The target is a Pvc16 N-terminal domain-containing protein from Acidobacteriota.

Target sequence: MSQTAAIAGVTLTLKTLLETSYRARGGENRHLADVLVTTMPVDRARGVHHRCQLNLALATVVDNTSMRNAVGLGSRGGGVGSGATQALDLLYLLTAYGQEDDDVGAQHVLGAALRTLHEQPVLPAIVLADVFPHSGASGTLDQVRVTQAPLTREQIVAWWLAFHTPYRLSAAVQVTGVSLG

Starting minibinder sequence: SEDDNYEAEVKEYIEEDGVWIMVLAGFDKEGKFYAMLAFYEDEEIDEDEGIKRAKRLARKSHERRNN

In silico complex, binder last:
């Protein structure tokens, strides 16, 4: 149960972080004064509205447990504890839209998002609490990191072909440190 | 209390496997985002208690990051 909430919690934390940043920046840059942050699939994100928008789409979830196990070799042999700890890498596609589809507006929206994530590469603490004692499930994601993901030209083309939607100004970010227990 | 120097708000309710999860964000007085709290809601835990917990978490997170 907390595993499903962890992925959603990361998405909501990124959304809240970006919303907070746009609100703080909106007084200085007219393109950022009224930005809608959404968490929709790429092909459904724009809908019919005309606002400045940043869409945050979770594109892939990769189980990185074997890589985490390799880093933590000391826990293998005599270690008993959380040998079932799952580590996830999340890849998000950030897609930007300007007011009335103004392309320069979209560039401002995307640039501010990338700056925000660059300036705060460690996310706020995400605490998953269980208020019922019999489940015992709770946890803290305090070391969740966000980095811009380098994509090859082939990867970009493949993604937009798979989405069946026209190419849109975008960037990819990777989230690491999502440990499920 | 020192927690009163912080603010919090309910961001969303998430349904998961028939259980509702309350998600709250915690901020300092200037609106800086320090913590996200998610927990299973039931009849005994209301928004007022969730807000108190999120303020406390934001304070603790802020203090850790300033050390």

All structures and binding outcomes described here are computed, and none has been measured.

## Round 1: positions 36 and 65

The binder mutations are methionine 36 to isoleucine and arginine 65 to glutamine. Met36, in strand 3, packs against target Leu12, Thr13, Thr16 and Ile126, while its backbone pairs with Ala125 and Val127. Arg65, in the binder's helix, touches target Pro124 and hydrogen-bonds to the Leu123 backbone.

Carrying both, the binder is predicted to bind like the start, which remains the working design. Ile36 keeps methionine's contacts, suggesting that another aliphatic side chain fits. Gln65 loses the hydrogen bond, while binder Glu12 gains a salt bridge to target Lys15.

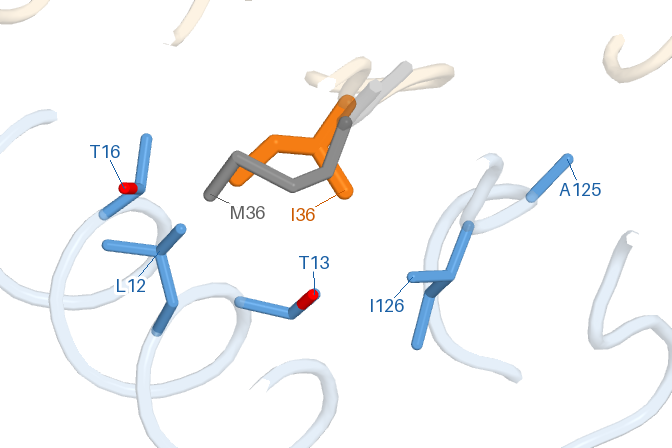
Methionine 36 to isoleucine, with the old side chain gray, the new one orange, and target Leu12, Thr13, Thr16 and Ile126 blue. Dashes in these pictures mark polar contacts in a single prediction; the text counts only contacts that most of the models share.

## Round 2: position 31

Glycine 31 to threonine alters a binder loop residue that grazes target Thr20. In this mutant, predicted binding is greatly diminished, and glycine stays. The binder has no reliable placement, possibly because the loop needs a backbone shape that glycine adopts more easily than threonine.

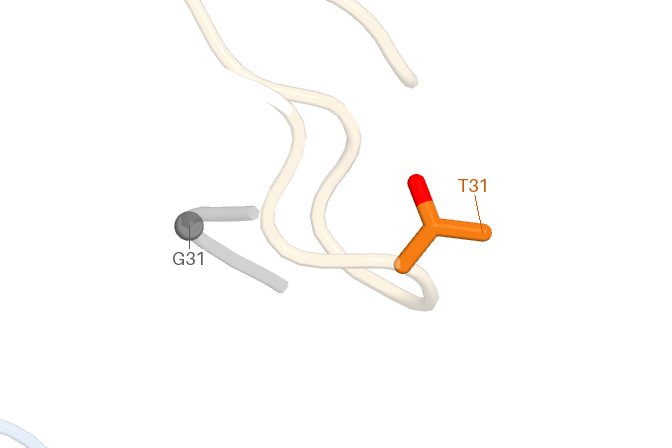
Glycine 31 to threonine, overlaid on the working design's pose, with no target residue close enough to draw.

## Round 3: position 17

Aspartate 17 to leucine changes a binder loop residue with no consistent target contact. Relative to the working design, the variant is predicted to bind far worse and is dropped. Its pose is uncertain, so contacts cannot explain the loss. Aspartate often stabilizes turns and may do so here.

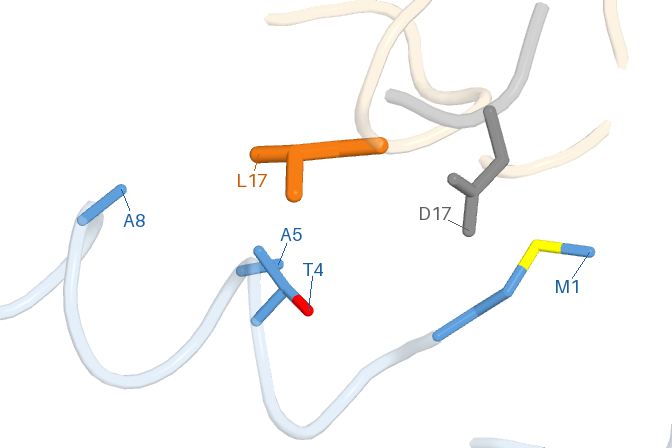
Aspartate 17 to leucine, overlaid on the working design's pose near target Met1, Thr4, Ala5 and Ala8.

## Round 4: position 40

Tyrosine 40 to phenylalanine removes the hydroxyl from a strand 3 ring resting against target Asp130. With it introduced, predicted affinity rises, and Phe40 joins the working design.

The ring now lies against target Leu128 and Val131, and its backbone bonds to Val131. Binder Phe39 loses its Val131 contact, while binder Arg65 gains a salt bridge to target Asp142. The less polar ring may settle more readily among hydrophobic neighbors, at least in this background.

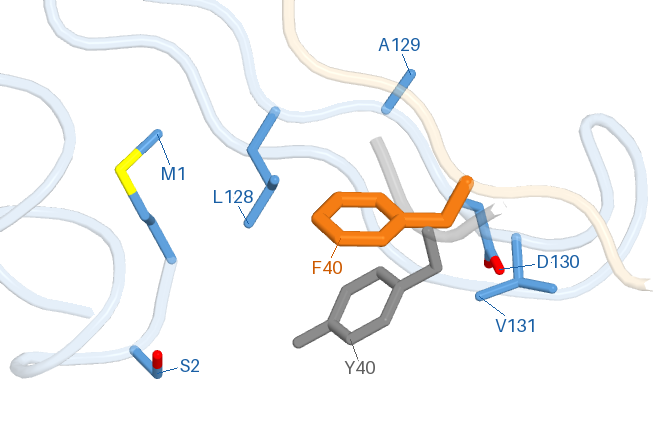
Tyrosine 40 to phenylalanine beside target Leu128, Ala129, Asp130 and Val131.

## Round 5: positions 38 and 64

Alanine 38 to tyrosine accompanies arginine 64 to lysine. Binder Ala38, in strand 3, pairs with the backbone of target Val127 and Ala129, and the helix residue Arg64 forms a salt bridge with target Asp142.

Computationally, this binder compares very unfavorably with the working design and is set aside. No dependable pose emerges. Tyrosine may crowd the paired strands, but its effect cannot be separated from lysine's.

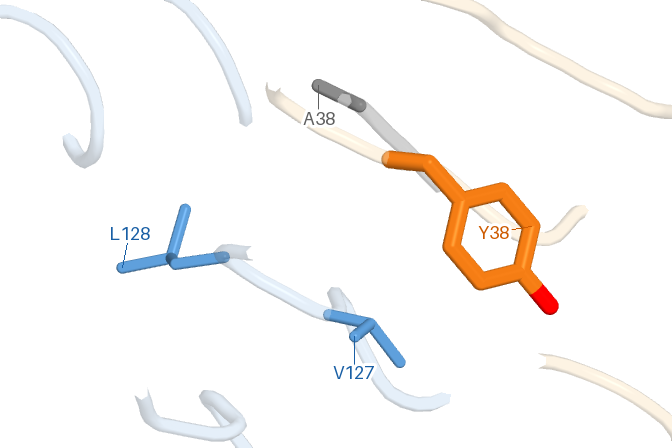
Alanine 38 to tyrosine beside target Val127 and Leu128.

## Round 6: positions 40 and 64

Phenylalanine 40 to histidine and arginine 64 to tyrosine replace the ring on target Leu128 and Val131 and a charged partner of target Asp142. If both are introduced, binding is expected to weaken sharply, so neither is kept.

His40 hydrogen-bonds to the backbone of target Asp130, and Tyr64 to target Gln143. Both salt bridges to Asp142, from binder positions 64 and 65, disappear. The new bonds probably cannot repay the lost packing and charge pairing.

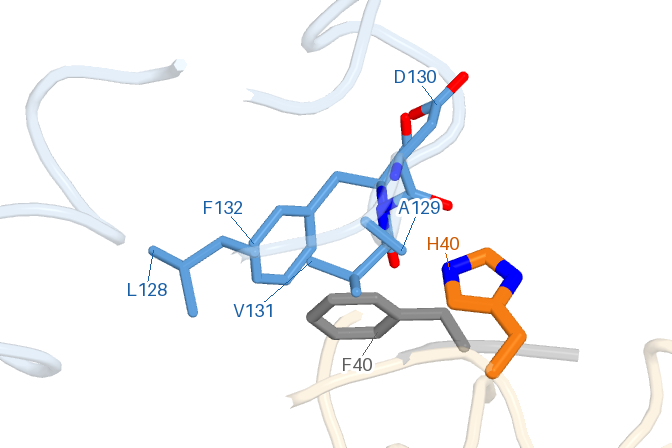
Phenylalanine 40 to histidine along target Leu128 through Phe132.

## Round 7: positions 38 and 41

Alanine 38 to methionine comes with glutamate 41 to serine, both in strand 3. Ala38 contributes backbone pairing, and Glu41 only brushes target Val131. Carrying both, the binder is predicted to bind better and becomes the working design.

Met38 keeps the pairing and reaches target Ala5, Gly9, Ile126 and Leu128, plausibly filling space between helix and strand. Binder Ser41 and Asp42 bond to the backbone of target Phe132, and binder Phe39 and Phe40 pick up target Val131 and Ala5, respectively. A salt bridge from binder Glu9 to target Arg23 is lost. Either mutation, or both, could supply the gain.

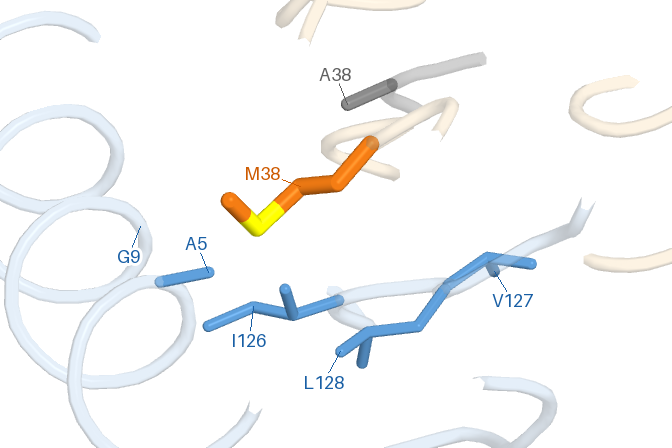
Alanine 38 to methionine among target Ala5, Gly9, Ile126 and Leu128.

## Round 8: position 39

Phenylalanine 39 to leucine shrinks a strand 3 side chain lying on target Ala129 and Val131. The mutant shows enhanced predicted binding and is carried forward.

Leu39 retains the Val131 contact. Binder Leu57 regains packing against target Val127, while binder Arg53 eases away from Val131. The smaller side chain may let the binder's helix sit more comfortably against the target strand.

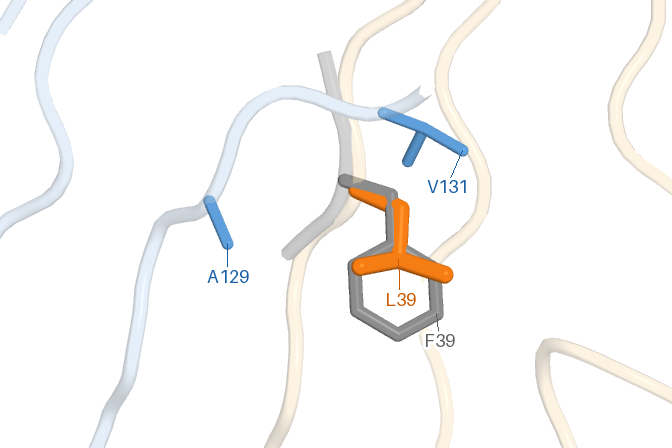
Phenylalanine 39 to leucine beside target Ala129 and Val131.

## Round 9: positions 12 and 36

Glutamate 12 to threonine is paired with methionine 36 to tyrosine. Binder Glu12, in strand 1, skims target Leu12, while Met36 sits among target Leu12, Thr13 and Ile126.

Relative to the working design, the pair is predicted to bind far worse and is discarded. The binder cannot be placed with confidence. A rigid ring may fit poorly at position 36, though the threonine could also be responsible.

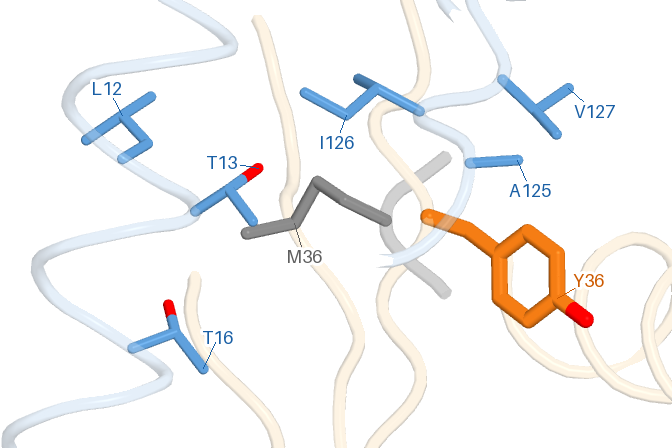
Methionine 36 to tyrosine among target Leu12, Thr13, Thr16 and Ile126.

## Round 10: position 34

Tyrosine 34 to valine trims a strand 3 residue that lightly touches target Pro124 and Ala125. With valine introduced, modelled affinity holds steady, and the working design is unchanged. Valine makes the same faint contacts, so the ring appears to contribute little.

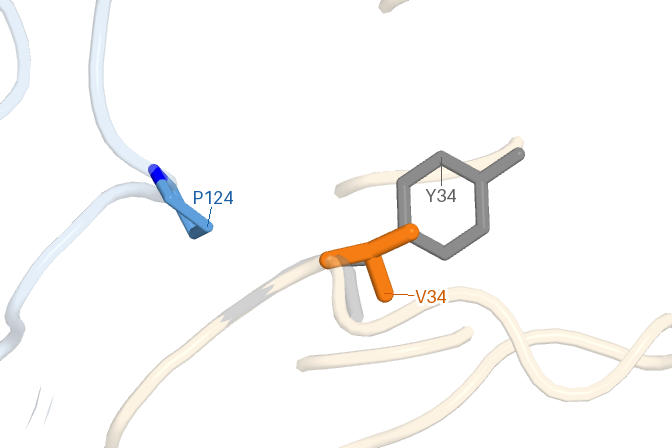
Tyrosine 34 to valine near target Pro124.

## Round 11: positions 36 and 40

Methionine 36 to leucine comes with phenylalanine 40 to tyrosine. Met36 contacts target Leu12, Thr13 and Ile126, and Phe40 contacts target Ala5 and Leu128. Computationally, the variant binds comparably to the working design and is not adopted.

Leu36 trades target Ile126 for Gly9, and Tyr40 trades target Ala5 for His134, with backbone pairing intact. Binder Arg64 and Arg65 form salt bridges to target Asp142. Phenylalanine's earlier advantage may be offset here or may depend on its neighbors.

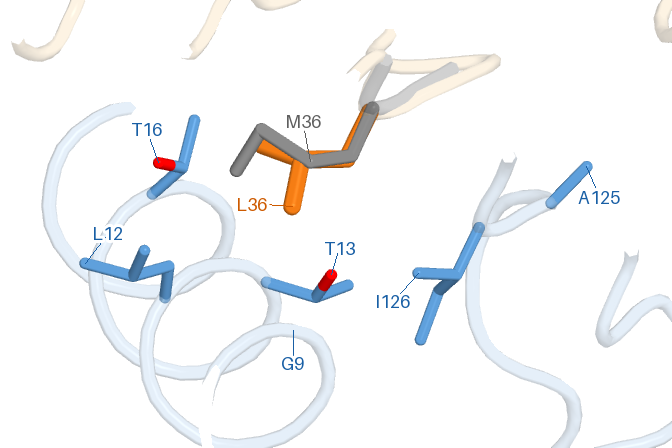
Methionine 36 to leucine among target Gly9, Leu12, Thr13 and Ile126.

## Round 12: position 53

Arginine 53 to tyrosine changes a binder helix residue at the fringe of target Asp130 and Val131. If it is introduced, binding is expected to stay about the same, so arginine remains. Tyr53 only grazes target Val127 and Ala129, which suggests a peripheral position.

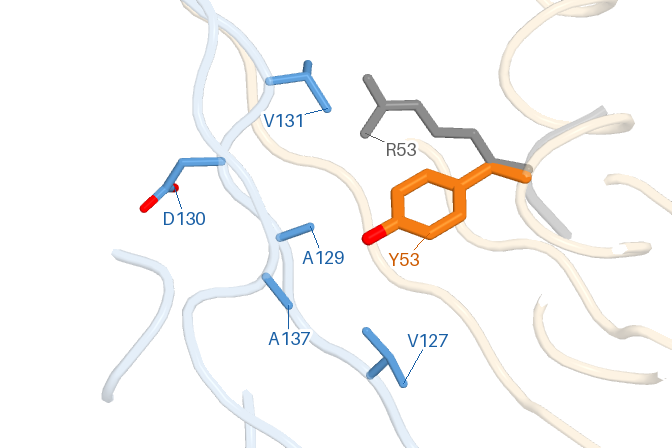
Arginine 53 to tyrosine near target Val127, Ala129, Asp130 and Val131.

## Round 13: position 33

Phenylalanine 33 to tryptophan enlarges a binder loop residue nestled among target Thr13, Thr16, Leu17 and Pro124. Carrying it, the binder is predicted to bind far worse than the working design, and Phe33 stays.

Tryptophan touches the same residues, but binder Lys11 loses its salt bridge to target Glu19. Binder Phe27 and Met38 also lose contact with target Thr16 and Ala5, respectively. The larger ring may wedge the surrounding surfaces apart.

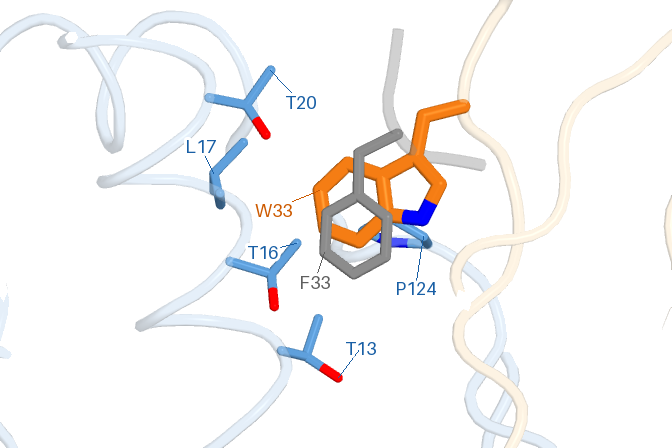
Phenylalanine 33 to tryptophan among target Thr13, Thr16, Leu17, Thr20 and Pro124.

## Round 14: positions 23 and 34

Valine 23 to methionine accompanies tyrosine 34 to methionine. Val23, in binder strand 2, rests on target Leu12, and Tyr34 skirts target Pro124 and Ala125. The mutant's predicted binding is preserved, and the working design stands.

Met23 extends to target Ala8, while Met34 stays marginal. The added reach seems to offer little.

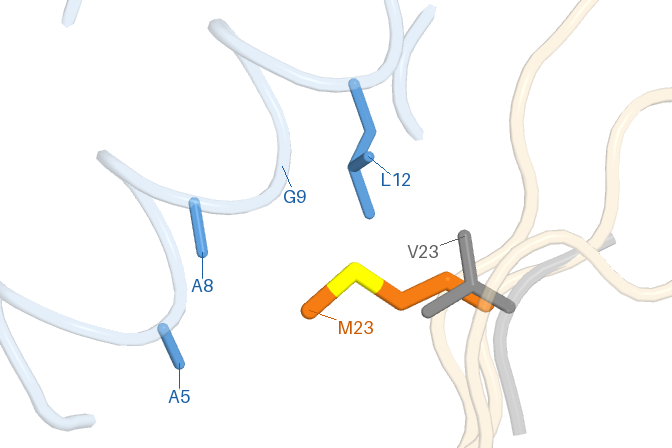
Valine 23 to methionine facing target Ala5, Ala8, Gly9 and Leu12.

## Round 15: position 13

Tyrosine 13 to leucine alters a binder strand 1 residue without lasting target contact. Relative to the working design, it is expected to bind far worse and is dropped. With no trustworthy pose, contacts offer no explanation, although the ring might support the binder's own fold.

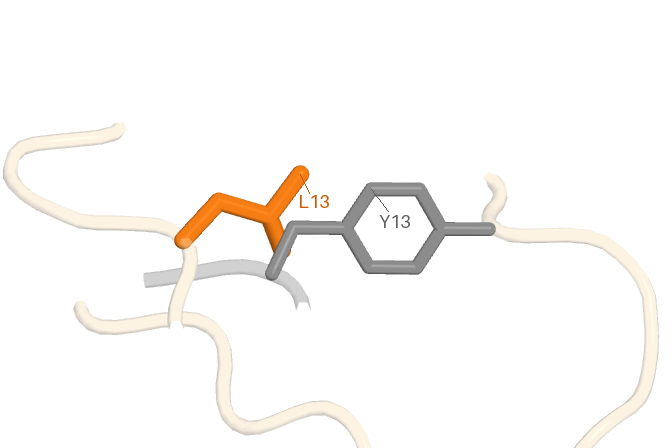
Tyrosine 13 to leucine, with no target residue near enough to show.

## Round 16: positions 36 and 40

Methionine 36 to tryptophan is combined with phenylalanine 40 to tyrosine. Met36 lies against target Leu12, Thr13 and Ile126, and Phe40 against target Ala5 and Leu128. With both introduced, predicted affinity falls, and neither is retained.

Trp36 adds target Gly9, but binder Val23 loses target Leu12, and binder positions 38 and 40 lose target Ala5. Since Tyr40 is tolerated alongside Leu36, tryptophan's bulk is the likelier cause.

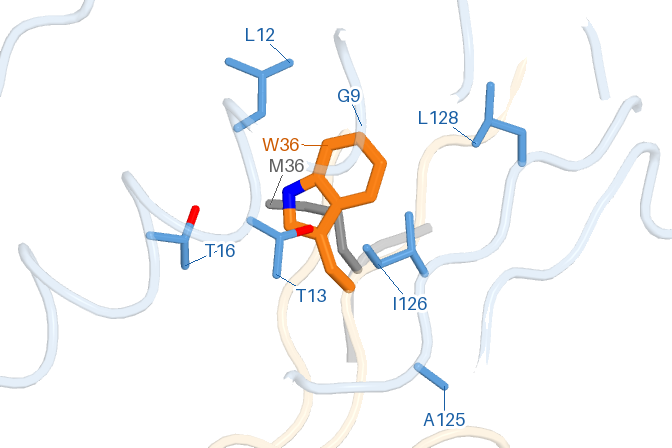
Methionine 36 to tryptophan among target Gly9, Leu12, Thr13 and Ile126.

## Round 17: positions 23 and 40

Valine 23 to alanine shortens the side chain on target Leu12, and phenylalanine 40 to glutamate replaces the ring on target Ala5 and Leu128. Computationally, the variant binds comparably to the working design, which is kept.

Ala23 scarcely reaches Leu12. Glu40 loses the ring's packing and sits near the like charge of target Asp130, yet still pairs with the backbone of Ala129 and Val131. That pairing may matter more than the side chain, but the contacts do not fully explain this tolerance.

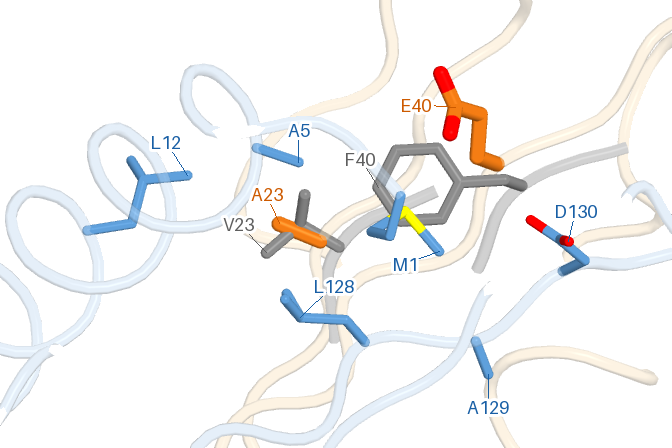
Phenylalanine 40 to glutamate and valine 23 to alanine near target Ala5, Leu12, Leu128 and Asp130.

## The final design and what the predictions favor

The best design combines alanine 38 to methionine, phenylalanine 39 to leucine, tyrosine 40 to phenylalanine and glutamate 41 to serine. It is predicted to bind far better than the start, with a confidently modelled interface.

Final sequence: SEDDNYEAEVKEYIEEDGVWIMVLAGFDKEGKFYAMLMLFSDEEIDEDEGIKRAKRLARKSHERRNN

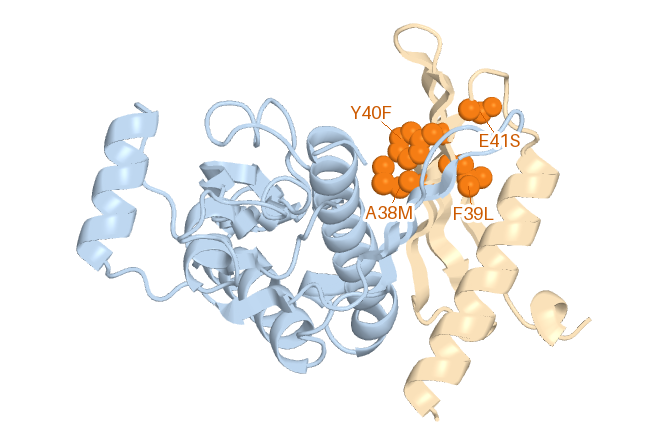
The final complex, with the target pale blue, the binder pale orange and side chains that differ from the start as orange spheres.

The predictions favor a binder strand whose positions 36, 38 and 40 pair with the target backbone from Ala125 to Val131 and point hydrophobic side chains toward the adjacent target helix. Position 36 suits methionine, with isoleucine and leucine tolerated in double mutants. Methionine is favored at 38, together with serine at 41, and leucine at 39. Phenylalanine is a sound choice at 40, though its advantage depends on context.

Around this strand, the favored binder places Phe33 between the target helix and Pro124, Leu37 and Leu57 on target Val127, and Lys11 opposite target Glu19. Binder positions 23, 34 and 53 appear permissive.

The predictions argue against tryptophan at 33 and, on evidence from double mutants, against large rings at 36 or 38 and histidine at 40 combined with tyrosine at 64. They also favor keeping binder Tyr13, Asp17 and Gly31, which hardly meet the target but may hold the binder in shape.